# Editing a nanobody against a Rhizobium head decoration protein

The starting design is a 122-residue nanobody that rests its CDR2 and CDR3 loops, with a little of CDR1, on a head decoration protein from Rhizobium. All structures and changes in binding described here are computed, not measured.

Target: MAEFVGAHVEMGIAVKAGGSELFHPIWSETIALGGTTTQEAAGAPTLKDITVAGTLVFRVRAQSAGPIFVAKGKTPDATKAVSTAPASARAHLLASEKRDFPAAVGDKITIVSAA

Starting nanobody: QVQLQESGGGLVQAGDSLRLSCTTSGSTSSIIYVGWFRQAPGEEREFGASINYYGYRFYADSVKGRFTISRDNAKNTVYLQMNSLKAEDTAVYYCAATSKYSYRNPEAYKYWGQGTQVTVSS

Structure prediction before any mutation:
């Protein structure tokens, strides 16, 4: 696996079926430290035969080089240590950690170094 | 290995509607997104709309509410319904396809059609 500087972000649908968790990706994007995804969280599809029931999530995989802070929202800001602005609240991911976040339509992901 | 053919462009007046078609052929089973991009003279190619193999649809802010992307899998055709057309919609419209999970970035799209001209007169 090639190492990433920054984070790899997938937006997709997480589904629990038959005792397993499945993930149906819609888009993915690798972003650098200080970067924000150019792609946004999607709404549900309108075609019946493509319906995948589940939870829309961002799946974020942190770089191996060190920890990151992650924020989501329409104008996300991961630089704040404690947030009274819920749209910019941040999470701390350890190096190489993978974590799922709930996605609302139109949300983006931004990251900064947490070193 | 993927071929794209646009049709349906033309000259219309502001406020009119137009439907573009993009027929896909070749090795299409790996395609994740088909999208429409547009380019006005002297400008960079701009994202318009795209649809993925699940039917998720994405639109540029400038066309939301006016344009609708759709797909007919039986005909291997993706449509762009353009309503309430404005002079600033005048451009060459390109259909494009990608096997990447990237809906907006033109650099992610490997396959491109030849383009179809849409001209909106006031």
């Amino acid at each position: 696996m090639a190492e990433f500087v920054g984070a790899h972000v997938e937006m997709g649908i997480a589904v629990k079926a038959g005792g397993s968790e499945l993930f149906h990706p819609i888009w993915s994007e690798t972003i650098a430290l200080g970067g924000t995804t150019t792609q946004e969280a999607a709404g549900a599809p309108t075609l019946k035969d493509i319906t995948v029931a589940g939870t829309l999530v961002f799946r974020v995989r942190a770089q191996s080089a060190g920890p990151i802070f992650v924020a989501k929202g329409k104008t996300p800001d991961a630089t704040k240590a404690v947030s009274t602005a819920p749209a910019s609240a941040r999470a701390h991911l350890l190096a190489s950690e993978k974590r799922d976040f709930p996605a609302a339509v139109g949300d983006k992901i931004t990251i900064v170094s947490a070193a | 290995q993927v071929q794209l053919q646009e049709s349906g462009g033309g000259l219309v007046q502001a406020g009119d509607s137009l439907r573009l078609s993009c027929t896909t052929s070749g090795s299409t089973s790996s395609i994740i997104y088909v999208g429409w991009f547009r380019q006005a003279p002297g400008e960079e190619r701009e994202f318009g709309a795209s649809i993925n193999y699940y039917g998720y649809r994405f639109y540029a802010d400038s066309v939301k509410g006016r344009f609708t992307i759709s797909r007919d899998n039986a005909k291997n055709t993706v449509y762009l319904q353009m309503n309430s057309l404005k002079a600033e919609d005048t451009a060459v419209y390109y259909c494009a396809a990608t096997s990447k999970y990237s809906y907006r970035n033109p650099e992610a799209y490997k396959y491109w059609g030849q383009g179809t001209q849409v001209t909106v007169s006031s």

Numbering runs sequentially along each chain rather than following an antibody scheme. The binder's Tyr33, Tyr54, Tyr56, Phe58, Tyr101 and Tyr103 gather along the target strand from His24 to Ser28 and its neighbouring loops, while its Arg57 hydrogen-bonds to target Thr46. Each step edits the running best, initially this design, and is compared with it.

Step 1. Q: How would binding shift with p.Tyr54Phe/p.Tyr101His/p.Arg104Asn? A: It would likely weaken. In CDR2, Phe54 lacks the hydroxyl to hydrogen-bond with target His24 and also leaves target Ile50 and Val52. In CDR3, His101 keeps the tyrosine's contacts, while Asn104 gives up a glancing touch. The pose shifts, and binder Arg57 loses its hydrogen bond. The start remains the running best.

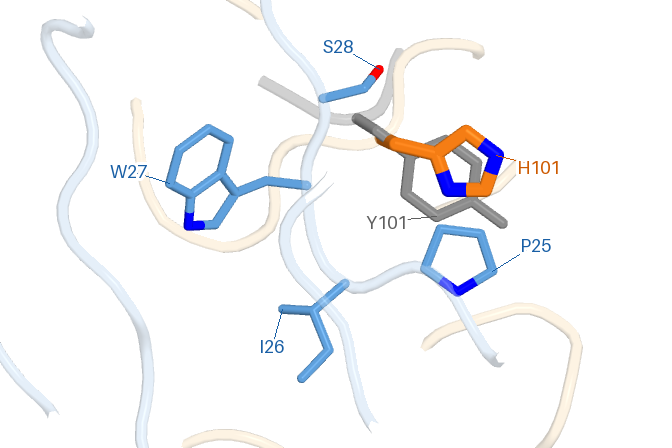
Close-up of p.Tyr101His by target Pro25, Trp27 and Ser28, with the old side chain gray, the new one orange and target residues blue. The close-ups each come from a single predicted structure, whose polar contacts are dashed; the text goes by what most predictions agree on, which may be fewer bonds.

Step 2. Q: Is p.Tyr33His/p.Arg57Gly/p.Ser102Asp expected to enhance or reduce affinity? A: It is expected to reduce it sharply, and the model cannot place the binder reliably. The shorter His33 may miss the target Ile26 backbone that tyrosine reached, and Gly57 has no side chain to offer target Thr46. Asp102 adds charge near target Gln39.

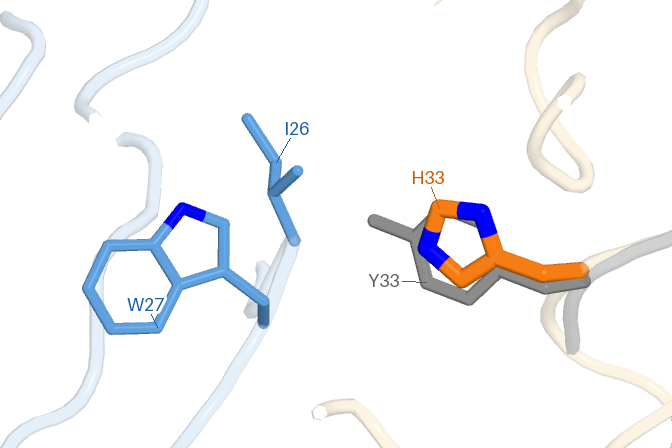
p.Tyr33His, overlaid on the earlier pose, beside target Ile26 and Trp27.

Step 3. Q: Does p.Tyr54Arg/p.Phe58Tyr leave binding increased, decreased or unchanged? A: Greatly decreased, in a prediction with no trustworthy pose. Arginine brings positive charge to where Tyr54 met target His24. Tyr58 adds a hydroxyl to a ring lying against target Ile26, Trp27 and Ala42, possibly a poor fit for that greasy patch.

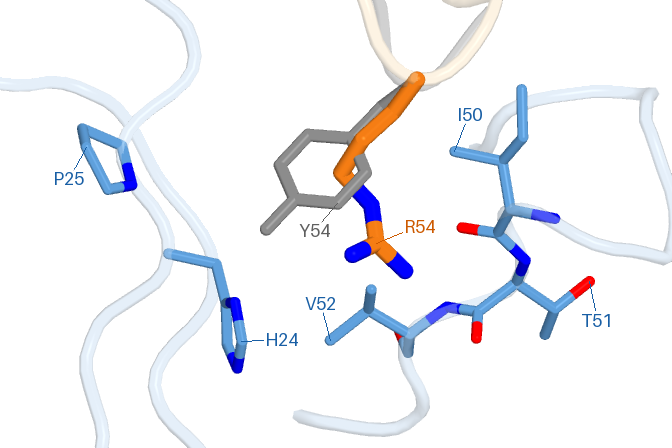
p.Tyr54Arg, overlaid on the earlier pose, near target His24, Ile50 and Val52.

Step 4. Q: Is the effect of p.Tyr33Phe/p.Tyr103Lys on affinity positive, negative or null? A: Strongly negative, as modelled, with the docking uncertain. Phe33 cannot hydrogen-bond to the target Ile26 backbone. Lys103 replaces a ring that leaned on target Trp27 and Gln39 and bonded to the Glu40 backbone, a shape a flexible chain may struggle to mimic.

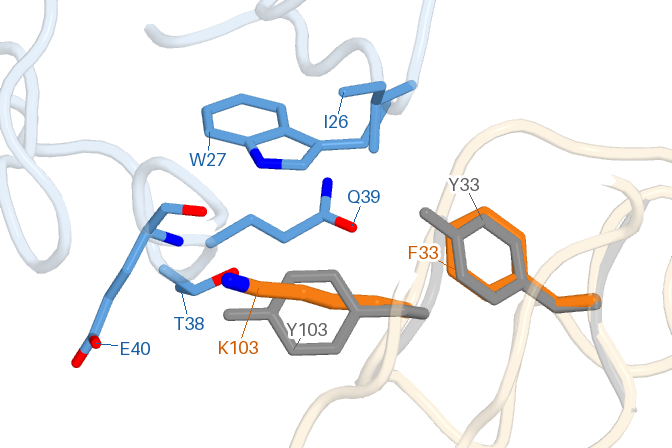
p.Tyr33Phe/p.Tyr103Lys, overlaid on the earlier pose, with target Ile26, Trp27, Gln39 and Glu40.

Step 5. Q: Is p.Tyr56Asn/p.Phe58Met enhancing, neutral or detrimental? A: Predicted to be detrimental, with no dependable pose. Two CDR2 rings disappear together. Tyr56 covered target Ile13, Ile26 and the loop from Ala42 to Pro45, a largely nonpolar surface that small, polar asparagine probably suits poorly. Met58 stays greasy but is no longer flat.

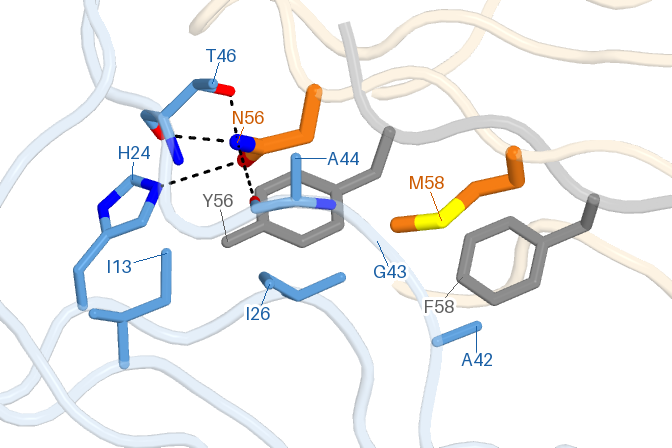
p.Tyr56Asn/p.Phe58Met near target Ile13, Ile26 and Ala42.

Step 6. Q: Any binding benefit from p.Tyr53Trp/p.Tyr56Phe? A: Yes, a predicted benefit, and this becomes the running best. Phe56 keeps target Ile13, Ile26 and Pro45, trading Ala42 to Ala44 for Leu56. Shedding the hydroxyl plausibly suits these hydrocarbon neighbours. Trp53 has no lasting contact, though an indirect role is possible. Binder Lys64 also gains a salt bridge to target Glu40.

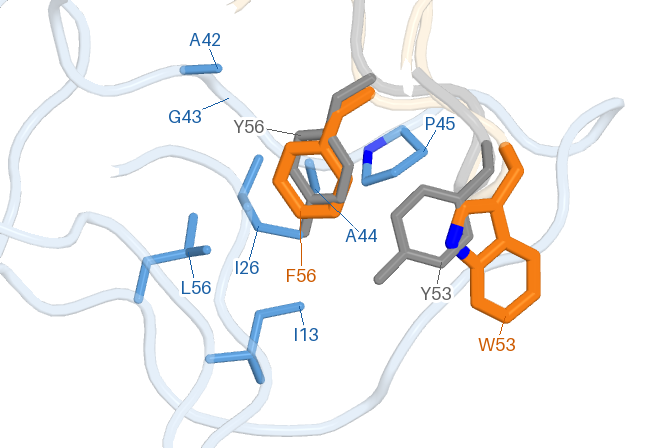
p.Tyr53Trp/p.Tyr56Phe with target Ile13, Ile26, Pro45 and Leu56.

Step 7. Q: What would p.Ile51Lys/p.Tyr54Arg/p.Gly55Asn do to binding? A: It would likely weaken it severely, leaving the placement in doubt. Tyr54 had bonded to target His24 and rested on Ile26 and Val52. Binder Ile51 and Gly55 made little or no contact, so changing them might instead disturb the shape of CDR2.

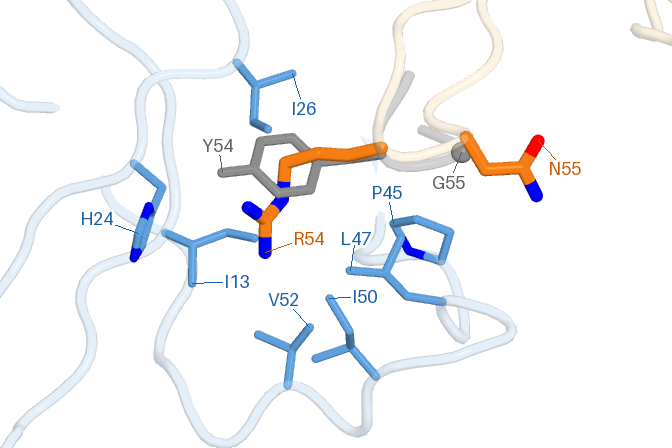
p.Tyr54Arg/p.Gly55Asn near target His24, Ile26, Pro45 and Val52.

Step 8. Q: Should p.Tyr54Asp/p.Gly55Arg/p.Phe58Gly raise or lower affinity? A: It is expected to lower it greatly, and no clear pose emerges. Gly58 strips the ring from target Ile26 and Trp27. Asp54 may be too short for target His24, and Arg55 puts bulk where glycine just brushed target Pro45 and Asp49.

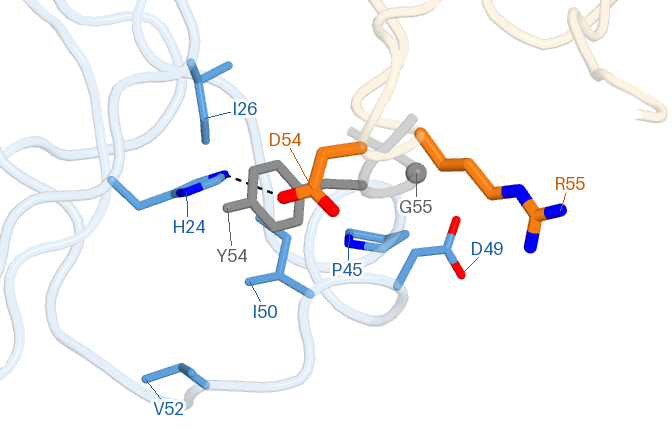
p.Tyr54Asp/p.Gly55Arg near target His24, Pro45 and Asp49.

Step 9. Q: With p.Phe58His/p.Tyr101His, is binding increased, decreased or unchanged? A: Computed to be much decreased, without a settled pose. Both positions flank target Trp27, and both receive smaller, more polar rings. His101 kept its contacts in step 1, which casts some suspicion on His58, though neither is tested alone.

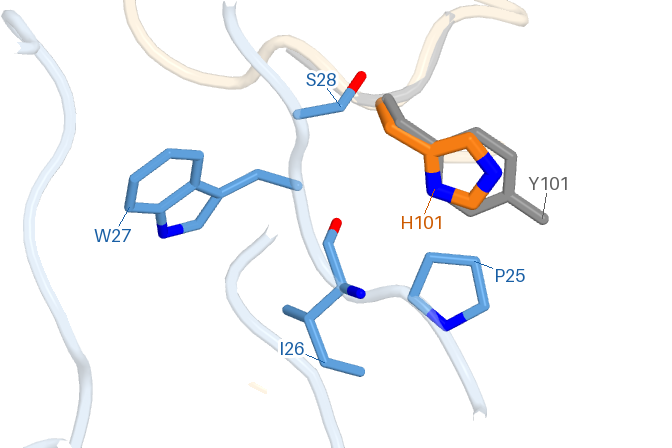
p.Tyr101His, overlaid on the earlier pose, by target Pro25, Trp27 and Ser28.

Step 10. Q: Is p.Tyr54His/p.Tyr101Leu positive, negative or null for affinity? A: Very negative in the prediction, and the pose is unreliable. His54 may not reproduce tyrosine's hydrogen bond to target His24. Leu101 is nonpolar, but its branched shape may fit target Pro25 and Trp27 less well than the ring did.

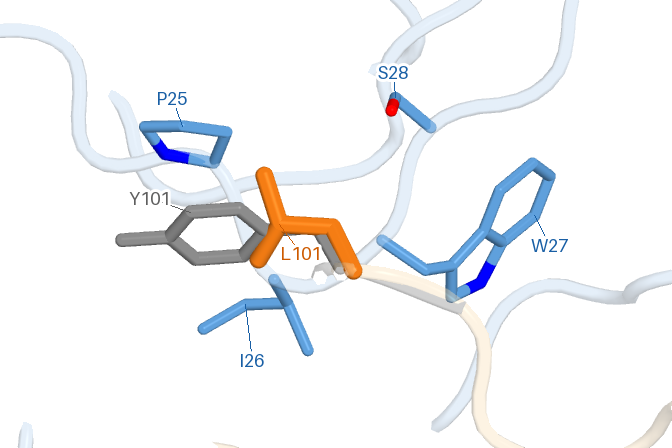
p.Tyr101Leu by target Pro25, Trp27 and Ser28.

Step 11. Q: Does p.Tyr33Glu/p.Phe58His count as enhancing, neutral or detrimental? A: Highly detrimental, as computed, with no convincing docking. Both original rings met target Ile26, one through its backbone and one by packing. A charge and a polar ring probably make poor neighbours for this hydrophobic residue.

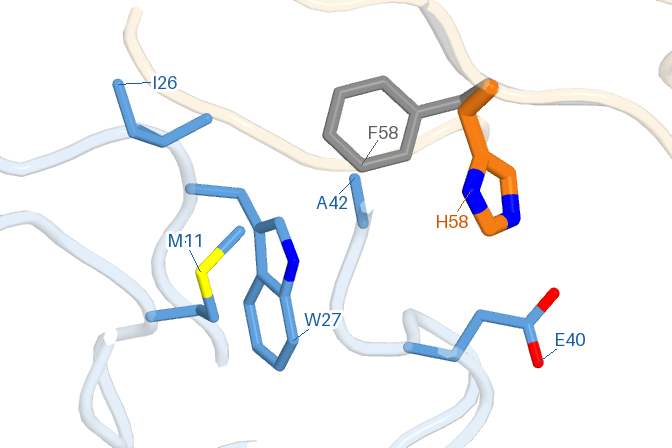
p.Phe58His, overlaid on the earlier pose, with target Met11, Ile26 and Trp27.

Step 12. Q: Any gain from p.Tyr54Glu/p.Arg57Tyr/p.Phe58Trp? A: None. It is a large predicted liability, and the binder's position is unresolved. Glu54 removes a ring from target Ile26 and Val52, Tyr57 forfeits the salt bridge arginine now makes with target Asp49, and Trp58 may overfill phenylalanine's space. The step 6 design still stands.

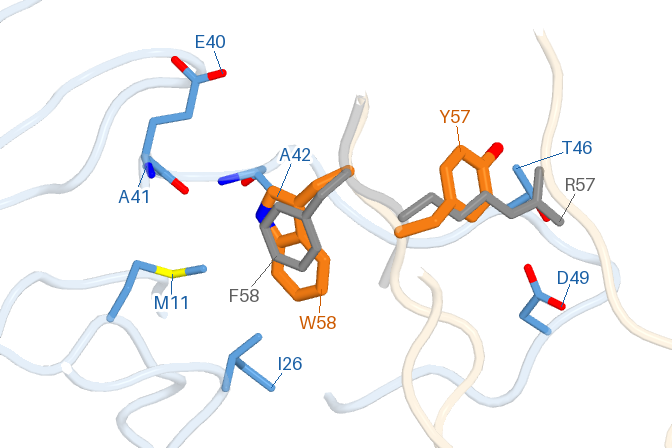
p.Arg57Tyr/p.Phe58Trp, overlaid on the earlier pose, near target Ile26, Ala42 and Asp49.

Step 13. Q: How would binding respond to p.Tyr33Phe/p.Tyr101Met/p.Ser102Asn? A: It would probably strengthen, making this the running best. Phe33 swaps its hydrogen bond for packing against target Ile26, which suggests Lys103 was the bigger problem in step 4. Flexible Met101 preserves contact with target Pro25 and Trp27 and the backbone pairing with Ser28. Asn102 settles against target Gln39, which serine only grazed. No one edit can claim the gain.

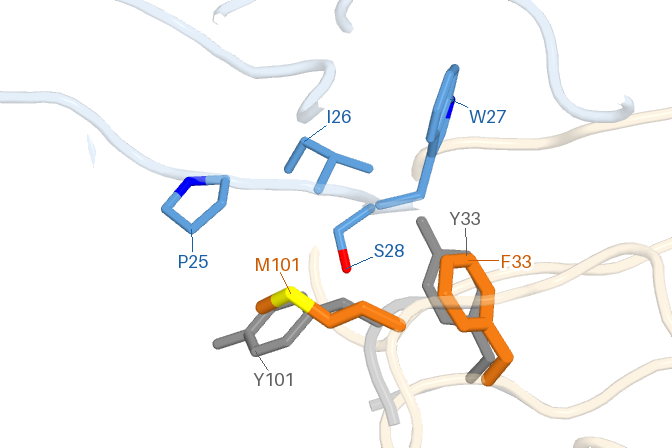
p.Tyr33Phe/p.Tyr101Met along target Pro25, Ile26, Trp27 and Ser28.

Step 14. Q: Is p.Tyr54Glu/p.Lys110Asp expected to enhance or reduce affinity? A: Neither, so it is not kept. Tyr54 now only rests against target His24 and Leu47. Glu54 hydrogen-bonds to that histidine and touches target Ile50, while binder Phe56 loses target Ala42, perhaps an even trade. CDR3 position 110 has no stable contact either way.

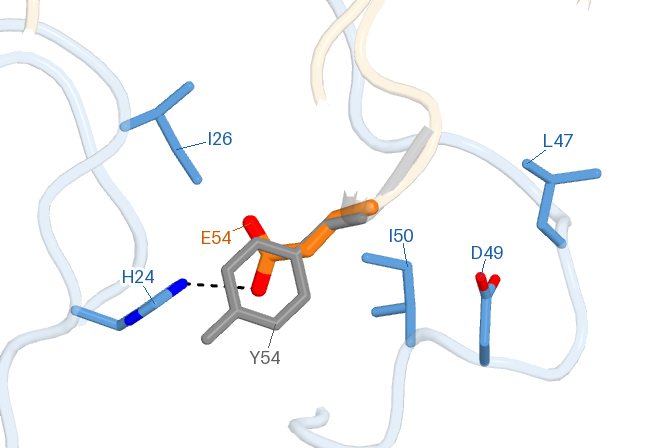
p.Tyr54Glu near target His24, Leu47 and Ile50.

Step 15. Q: Does p.Ile32Lys/p.Tyr54Glu leave binding increased, decreased or unchanged? A: Increased, by prediction, and both edits join the running best. Glu54 again hydrogen-bonds to target His24, a natural partner for a carboxylate. Lys32 in CDR1, like the isoleucine before it, makes no regular contact, so the contacts do not explain the difference from step 14.

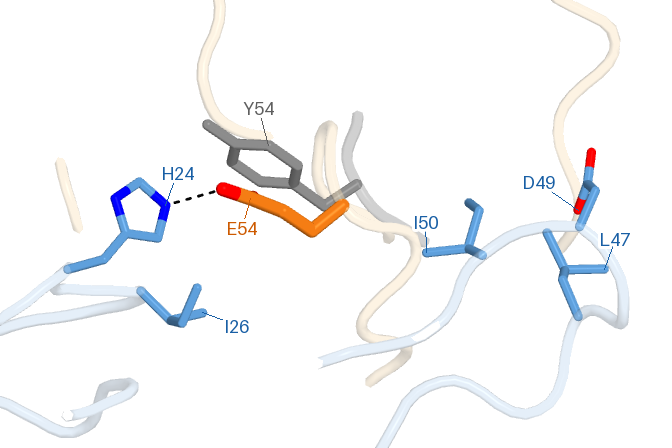
p.Tyr54Glu with target His24, Ile26 and Leu47.

Step 16. Q: Is the effect of p.Arg57Ala/p.Tyr103Asn positive, negative or null? A: Negative, as modelled, so the step 15 design stays. Asn103 hydrogen-bonds to target Gln39 but loses tyrosine's contact with Trp27 and its bond to the Glu40 backbone. Arg57 was only skimming the target by now, so the missing ring is the likelier cause.

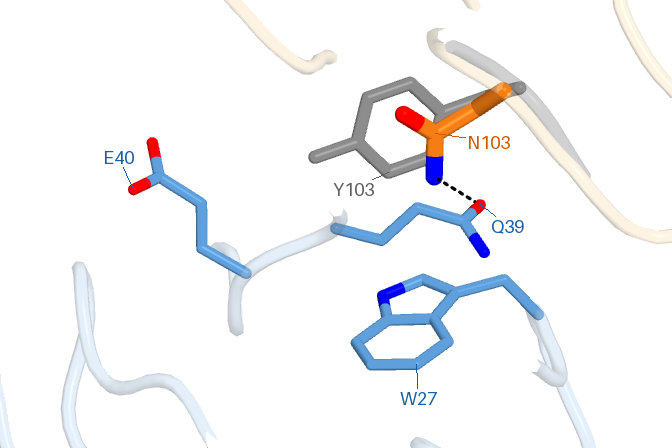
p.Tyr103Asn by target Trp27, Gln39 and Glu40.

Step 17. Q: Is p.Asn52Tyr/p.Gly55Val/p.Phe56Leu enhancing, neutral or detrimental? A: Predicted to be severely detrimental, with no credible pose. Leu56 offers less surface than the ring that spanned target Met11, Ile13, Ile26, Pro45 and Leu56. Tyr52 and Val55 may crowd target Ile26 and Pro45, which their smaller predecessors only brushed.

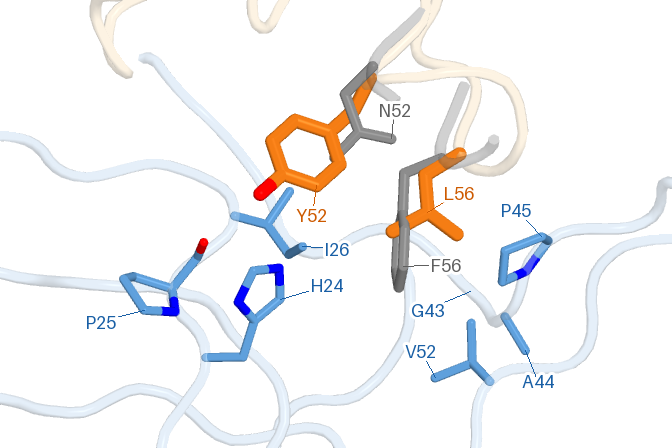
p.Asn52Tyr/p.Phe56Leu, overlaid on the earlier pose, near target Ile26 and Pro45.

The overall best is the step 15 design, carrying p.Ile32Lys/p.Tyr33Phe/p.Tyr53Trp/p.Tyr54Glu/p.Tyr56Phe/p.Tyr101Met/p.Ser102Asn. It is predicted to bind far better than the start, with moderate confidence in its interface.

Final nanobody: QVQLQESGGGLVQAGDSLRLSCTTSGSTSSIKFVGWFRQAPGEEREFGASINWEGFRFYADSVKGRFTISRDNAKNTVYLQMNSLKAEDTAVYYCAATSKMNYRNPEAYKYWGQGTQVTVSS

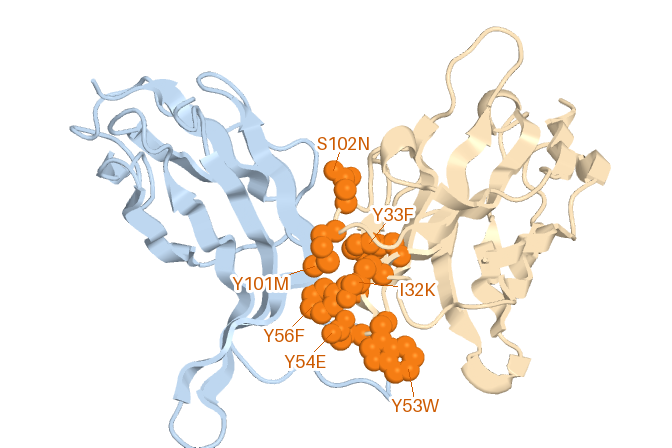
The final complex, with the target pale blue, the binder pale orange and changed side chains as orange spheres.

For this target, the predictions favor nonpolar cover over its Ile26 and Trp27: phenylalanine at binder positions 33, 56 and 58, and methionine at 101, whose backbone pairs with target Ser28. Binder Tyr103 bridges target Trp27 and the Gln39 loop. Around the rim, they favor polar partners, with binder Glu54 at target His24, Asn102 at target Gln39 and Lys64 at target Glu40.

They disfavor replacing binder Phe58 or Tyr103, giving up the ring at 56, enlarging Gly55, placing arginine at 54, or putting histidine or glutamate at 33. Every such change came with other edits, so these warnings remain inferences.